Scientist: The starting design is a 65-residue minibinder against a DJ-1/PfpI domain-containing protein from Leuconostoc.

Target sequence: MQIDYLAKNGLLNNHKHTGNTIYLWNDFTSYTNSQKFIKKQVVCDWNLVTANGTAALAFTAEVLKMIDFNDIYSIEKQVALQTLGFYKYSDKYGNPFL

Starting binder: QFKSILIEVDENGNAKVTFDGDVDEDEYSEDIKIMISFFAEAAKKKKKTIRFEIAEDGSPLFPLN

Predicted complex (target, then binder):
């Protein structure tokens, strides 16, 4: 039901996209746009954000940017703490608790 | 094959997270739980509903309306 909605509205069929594998999308009979499957962690095209299953936090950052949650740098710092951890984050951005 | 996650803001300004079907939040990976917490804060700040999809293989998708 949900994937037929996305294909019916032309999101996957008219835009660049990604996922764990292209075979996820090939299982849906309404999917016609395999040539715009892009092998990246996250893909944003128009109003569509897609990602593979290892890229949930990168996906988060791109969605937050798209909905204008905060400026790009602040979003990247907030998400980076979760992906890098305290020590690597601190080396790059400084102590997050100061 | 896809499960929806809906994040709404109630009349008191609190985020309400709704999972499609019988899925419990504890069935999702830690990264997805962290993602949900970020989206809950964003929904509260922007006073907007956020809806996204997660495939059975863990691939997330967001169609901004």
């Amino acid at each position: 039901m949900q994937i037929d909605y996305l294909a019916k509205n032309g999101l996957l069929n008219n835009h660049k996209h990604t996922g764990n594998t292209i075979y996820l999308w090939n299982d849906f009979t309404s999917y016609t746009n395999s040539q715009k499957f892009i092998k990246k962690q996250v893909v944003c095209d128009w109003n569509l954000v897609t990602a593979n299953g290892t890229a949930a936090l990168a996906f988060t950052a791109e969605v937050l940017k798209m909905i204008d949650f905060n400026d790009i740098y602040s979003i990247e710092k907030q998400v980076a703490l979760q992906t890098l951890g305290f020590y690597k984050y601190s080396d790059k951005y400084g102590n997050p608790f100061l | 094959q896809f499960k929806s996650i809906l994040i709404e803001v109630d009349e008191n300004g609190n985020a309400k997270v709704t999972f499609d079907g019988d899925v419990d939040e504890d069935e999702y990976s830690e990264d997805i739980k962290i993602m949900i917490s970020f989206f809950a804060e964003a929904a509260k700040k922007k006073k907007k509903t956020i809806r996204f999809e997660i495939a059975e293989d863990g691939s997330p998708l967001f169609p901004l309306n």

How does it sit?

Colleague: The binder's helix lays Phe38 and Phe39 against a largely hydrophobic, helical surface of the target, with Lys45 and Lys46 reaching a neighbouring loop. Its fourth strand pairs with a target strand: binder Pro60, Phe62 and the following Leu64 make backbone hydrogen bonds to target Ala51, Val49 and Asn47. All structures and outcomes here are model predictions, untested by experiment.

Scientist: Each trial alters the best binder so far, the incumbent. What comes of leucine in place of Ile34, asparagine in place of Phe38, arginine in place of Ser59 and tyrosine in place of Leu64?

Colleague: The modelled interface deteriorates sharply, and the binder cannot be placed reliably. Losing the Phe38 ring could be costly, as could disturbing Ser59's hydrogen bond to target Asn20, but the four changes cannot be separated.

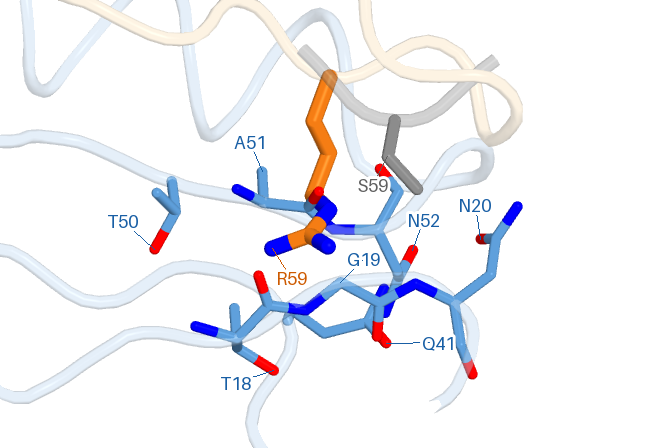
Arginine (orange) in place of Ser59 (gray), overlaid on the earlier pose near target Asn20, Thr50 and Ala51 (blue). Each close-up shows one of several predicted models, with close polar atoms joined by dashes; the text follows the consensus of the predictions, so the two can differ.

Scientist: And glutamine in place of Phe52?

Colleague: That gives a far poorer predicted binder, with no dependable pose. Phe52, on the third strand, touches only target Phe59. So large an effect suggests the ring may also support the binder's own core, which a polar amide would do badly.

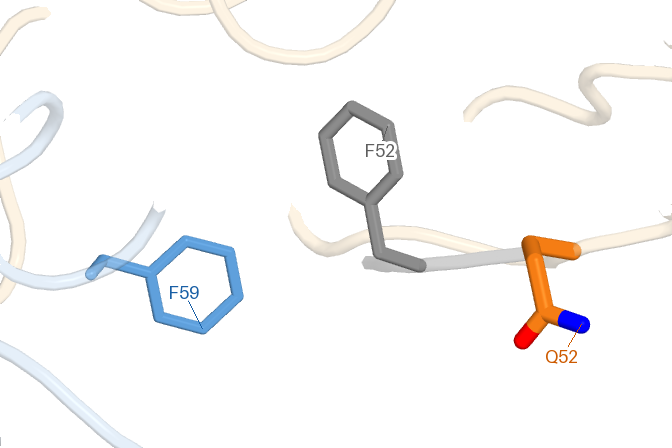
Glutamine in place of Phe52, overlaid on the earlier pose beside target Phe59.

Scientist: Take serine in place of Gln1, leucine in place of both Phe2 and Phe38, and asparagine in place of Phe62.

Colleague: The modelled interaction gets weaker, and the placement becomes uncertain. Three rings disappear together, including Phe62, which lies among target Val49, Phe59, Val63, Met66 and Ile67. Asparagine seems ill suited to that oily patch, though its share of the loss is unknown.

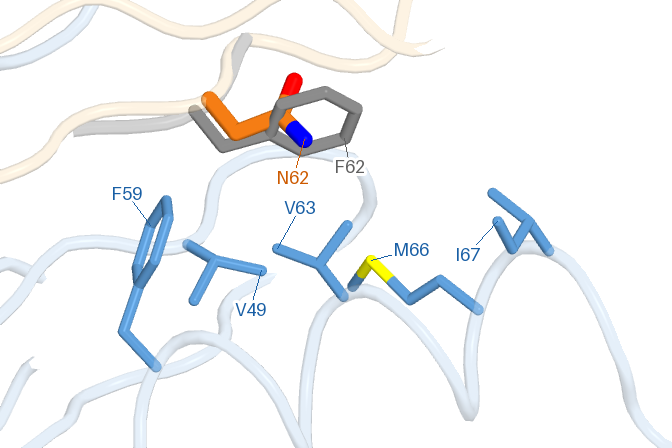
Asparagine in place of Phe62, with target Val49, Phe59, Val63, Met66 and Ile67.

Scientist: What about arginine in place of Lys46?

Colleague: Predicted binding is about the same, so lysine stays. Arginine keeps the hydrogen bond to target Asp68's backbone and the contact with Phe69, and adds a bond to Ile67's backbone. Either long, positive side chain apparently serves at this loop.

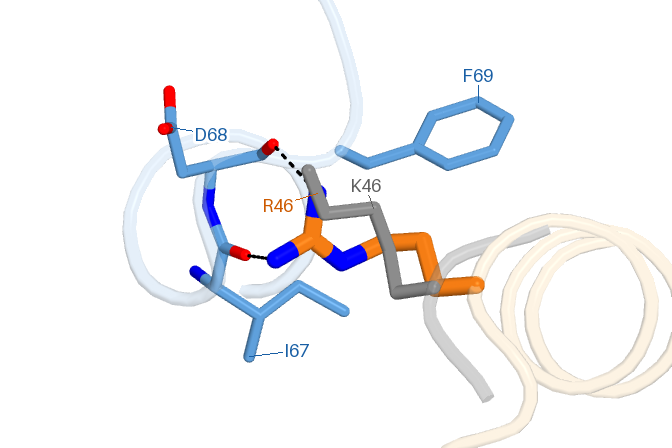
Arginine in place of Lys46, with target Ile67, Asp68 and Phe69.

Scientist: And arginine in place of Phe38?

Colleague: This is predicted to diminish binding greatly, and no trustworthy pose emerges. The phenylalanine nestles among target Thr60, Leu64, Gln78, Val79 and Gln82. Arginine would probably bury a charge there with no acidic partner.

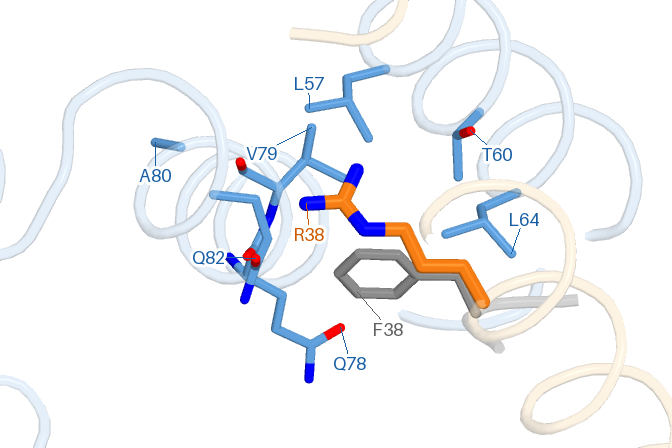
Arginine in place of Phe38, overlaid on the earlier pose among target Thr60, Leu64, Val79 and Gln82.

Scientist: How does isoleucine in place of Lys45 fare?

Colleague: It is a poorer predicted binder. Lysine lies against target Phe69 and hydrogen-bonds to its backbone, whereas isoleucine makes no lasting contact with the target. It probably lacks both the reach and the hydrogen-bond donor this position needs.

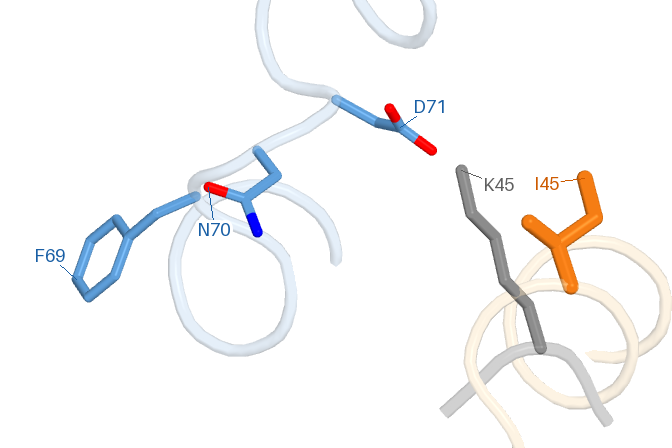
Isoleucine in place of Lys45, near target Phe69, Asn70 and Asp71.

Scientist: What does serine in place of Pro60 do?

Colleague: The modelled interface is essentially unchanged, and proline stays. Serine gives up some packing against target Ala51 but keeps the backbone hydrogen bond to it and the contact with Phe59. The backbone seems to matter more here than the ring.

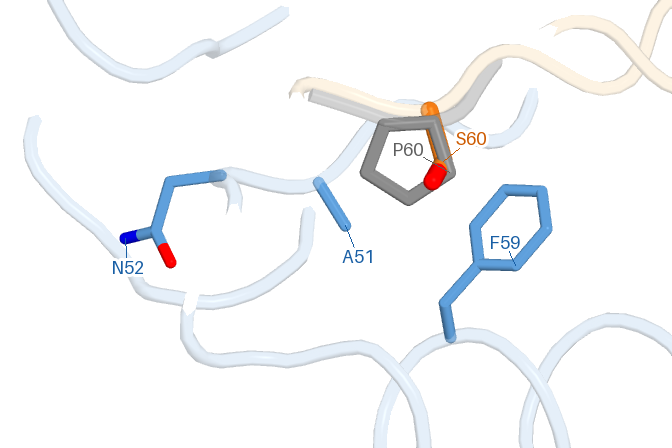
Serine in place of Pro60, with target Ala51, Asn52 and Phe59.

Scientist: And tyrosine in place of Phe2?

Colleague: The modelled interface improves, and this becomes the incumbent. On the first strand, phenylalanine rests against target Trp25 and Phe28, while tyrosine lies against Lys8. Binder Asp31 also picks up target Leu57. A ring with a polar tip may suit this edge better, although no new hydrogen bond appears.

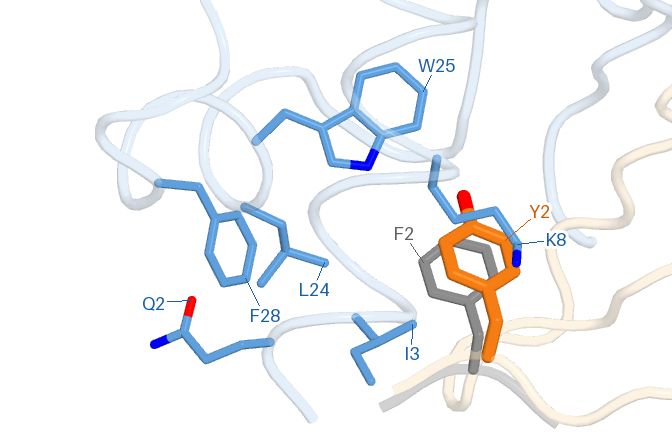
Tyrosine in place of Phe2, with target Lys8, Trp25 and Phe28.

Scientist: With Tyr2 carried forward, what about glutamate in place of Leu64?

Colleague: The modelled interaction gets weaker. Glutamate still touches target Asn47, but the backbone hydrogen bond between them is gone. A charged side chain that favors water may loosen this end of the strand pairing.

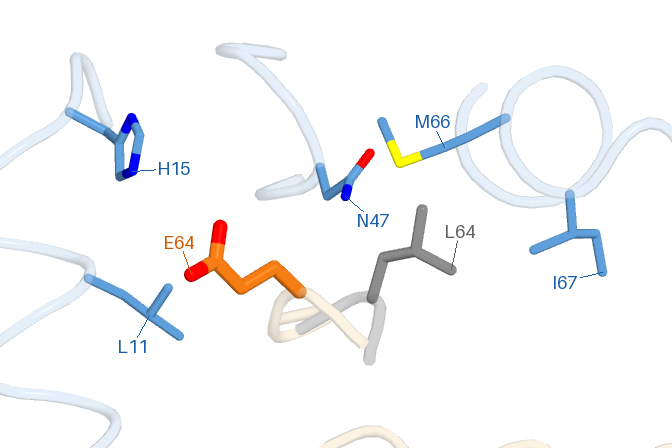
Glutamate in place of Leu64, with target Asn47, Met66 and Ile67.

Scientist: And methionine in place of Ala42?

Colleague: That is predicted to diminish binding. Alanine touches just target Phe69, and methionine extends to Leu64, Asn70, Ile75 and Gln78 as well. But the pose shifts, and binder Ile34 and Phe38 both lose target Gln82. The extra bulk appears to push the helix out of its seat.

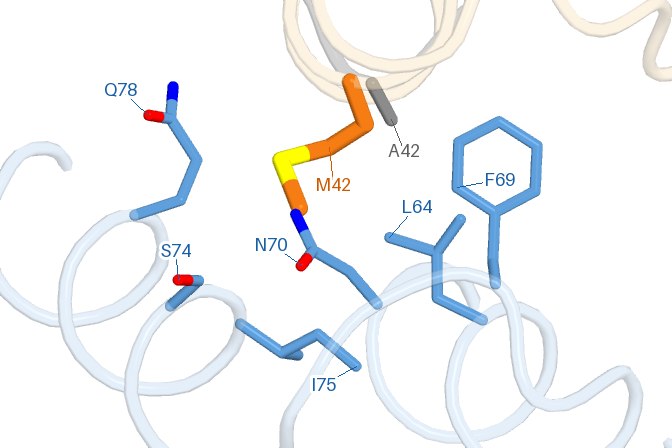
Methionine in place of Ala42, with the old binder overlaid on the new pose near target Leu64, Phe69 and Ile75.

Scientist: What happens with arginine in place of Asp57?

Colleague: The modelled interface deteriorates severely, leaving no credible pose. From a binder loop, Asp57 hydrogen-bonds to target Asn20 through both backbone and side chain. Arginine is longer and oppositely charged, and probably cannot reproduce that close fit.

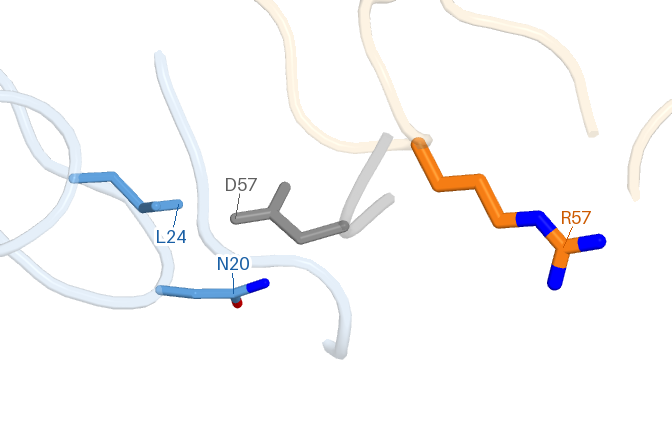
Arginine in place of Asp57, overlaid on the earlier pose near target Asn20 and Leu24.

Scientist: Consider histidine in place of Ile34, asparagine in place of Lys45, methionine in place of Pro60 and valine in place of Phe62.

Colleague: Together they make a poorer predicted binder. Histidine gains a hydrogen bond to target Gln82 but leaves Leu57, and methionine reaches Gly53 and Ala56. Asparagine loses the bond to target Phe69, while valine keeps the strand pairing but falls short of Val63, Met66 and Ile67. The losses plausibly outweigh the gains, with no single change identifiable as the cause.

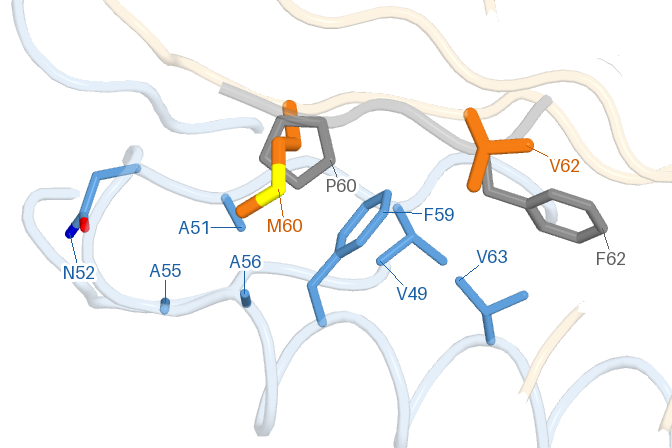
Valine in place of Phe62 and methionine in place of Pro60, with target Val49, Ala51, Phe59 and Val63.

Scientist: And tyrosine in place of Phe39?

Colleague: The modelled interaction gets much weaker, and the binder has no reliable placement. Phe39 is enclosed by target Phe59, Thr60, Val63 and Leu64. The added hydroxyl probably finds neither room nor a partner there, unlike at the more peripheral binder position 2.

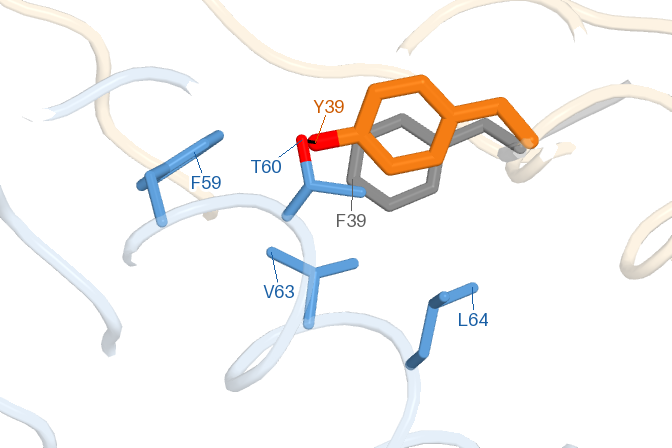
Tyrosine in place of Phe39, with target Phe59, Thr60, Val63 and Leu64.

Scientist: How about tyrosine in place of Met35?

Colleague: The modelled interface deteriorates. Tyrosine keeps methionine's contact with target Phe59 and adds Ala56 and Thr60. However, binder Ile34 loses target Gln82, and binder Asp57 loses a hydrogen bond to Asn20. The rigid ring may disturb contacts that flexible methionine leaves intact.

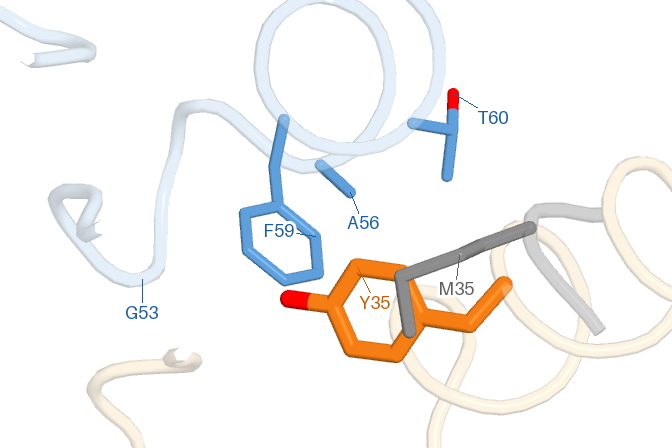
Tyrosine in place of Met35, with target Ala56, Phe59 and Thr60.

Scientist: And leucine in place of Phe39?

Colleague: Predicted binding diminishes. Leucine holds on to target Thr60, Val63 and Leu64 but misses Phe59, and neighbouring binder Phe38 loses target Leu64 and Val79. Taken with the tyrosine result, this suggests a site that needs a full ring without a polar tip.

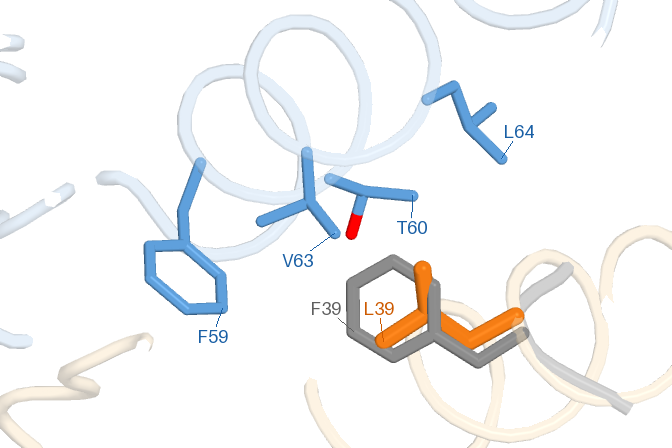
Leucine in place of Phe39, with target Phe59, Thr60, Val63 and Leu64.

Scientist: What about leucine in place of Lys45?

Colleague: It is a much poorer predicted binder. As with isoleucine, the hydrogen bond and packing with target Phe69 vanish, and binder Phe38 loses target Leu64. That again points to lysine's reach and amino group, though the contacts don't explain why leucine costs more.

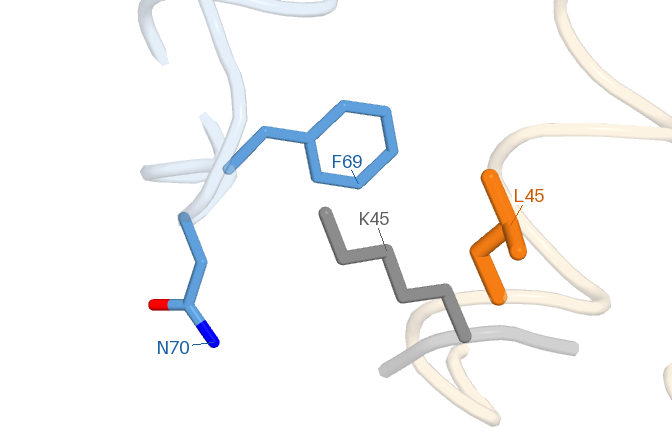
Leucine in place of Lys45, near target Phe69 and Asn70.

Scientist: And valine in place of Pro63?

Colleague: This is predicted to boost binding, and it becomes the incumbent. Proline only grazes target Leu11, Asn47 and Leu48, whereas valine settles against Leu11, although binder Leu64 loses its packing against target Asn47. Valine also favors strand geometry, so it may steady the paired strand.

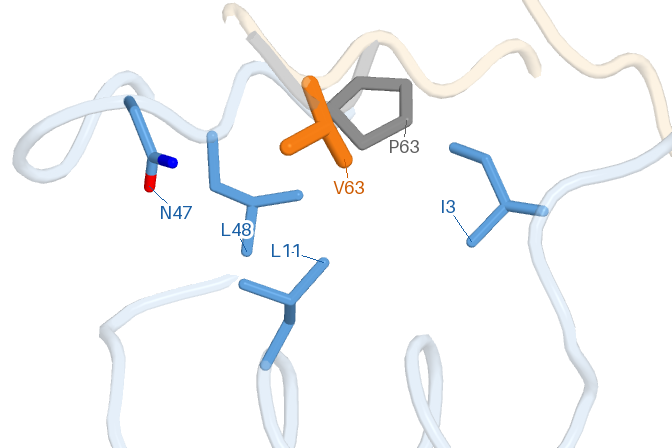
Valine in place of Pro63, with target Leu11, Asn47 and Leu48.

Scientist: On top of Tyr2 and Val63, what about glutamine in place of Glu41, glutamate in place of Arg51, glycine in place of Ala55 and isoleucine in place of Leu61?

Colleague: The modelled interaction gets stronger, and all four are kept. Isoleucine retains target Thr50 and trades Leu48 for Lys8, while binder Leu64 again lies against target Asn47. Binder position 41 still just brushes target Phe69, and positions 51 and 55 make no persistent target contact. Isoleucine is the most visible difference at the interface, but the gain belongs to the set.

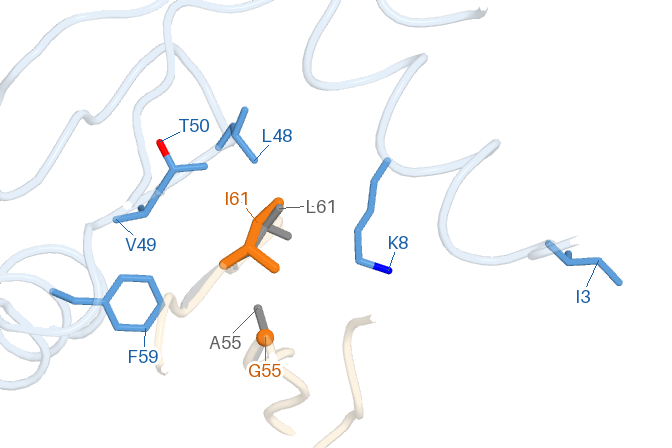
Isoleucine in place of Leu61 and glycine in place of Ala55, with target Lys8, Leu48 and Thr50.

Scientist: Which design comes out best overall?

Colleague: That one, carrying Tyr2, Gln41, Glu51, Gly55, Ile61 and Val63.

Final binder: QYKSILIEVDENGNAKVTFDGDVDEDEYSEDIKIMISFFAQAAKKKKKTIEFEIGEDGSPIFVLN

It is a far better predicted binder than the start, with a confidently modelled interface. Its Tyr2 touches target Lys8 and Trp25, and its Glu53 forms a salt bridge with that same lysine.

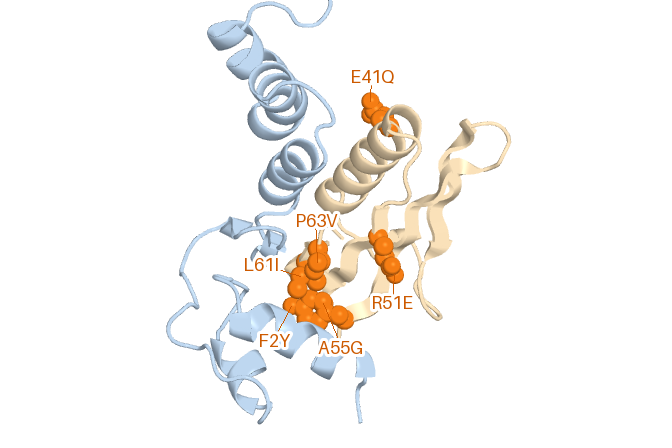
The whole final complex, with the target pale blue, the binder pale orange and side chains that differ from the start as orange spheres.

Scientist: So what does this target want from a binder?

Colleague: The predictions favor a hydrophobic centre with specific hydrogen bonds around it. On the binder's helix, that means phenylalanine at 38 and 39, flexible methionine at 35 and small alanine at 42. Lysine at 45 and either lysine or arginine at 46 reach the backbone of the target's Asp68 and Phe69 loop.

They also favor intact pairing with the target's strand, with isoleucine at binder position 61, phenylalanine at 62, valine at 63 and leucine at 64, though 61 and 62 are only ever changed alongside other positions. Position 60 accepts proline or serine. Elsewhere, the binder does best with Asp57 against target Asn20, Tyr2 near target Lys8, and Phe52 retained, perhaps for its own fold.

The predictions disfavor charge or polar groups in the hydrophobic centre, glutamate at binder position 64, arginine at 57, branched hydrophobic side chains at 45, and extra bulk at 35 or 42, where new contacts come at the expense of existing ones.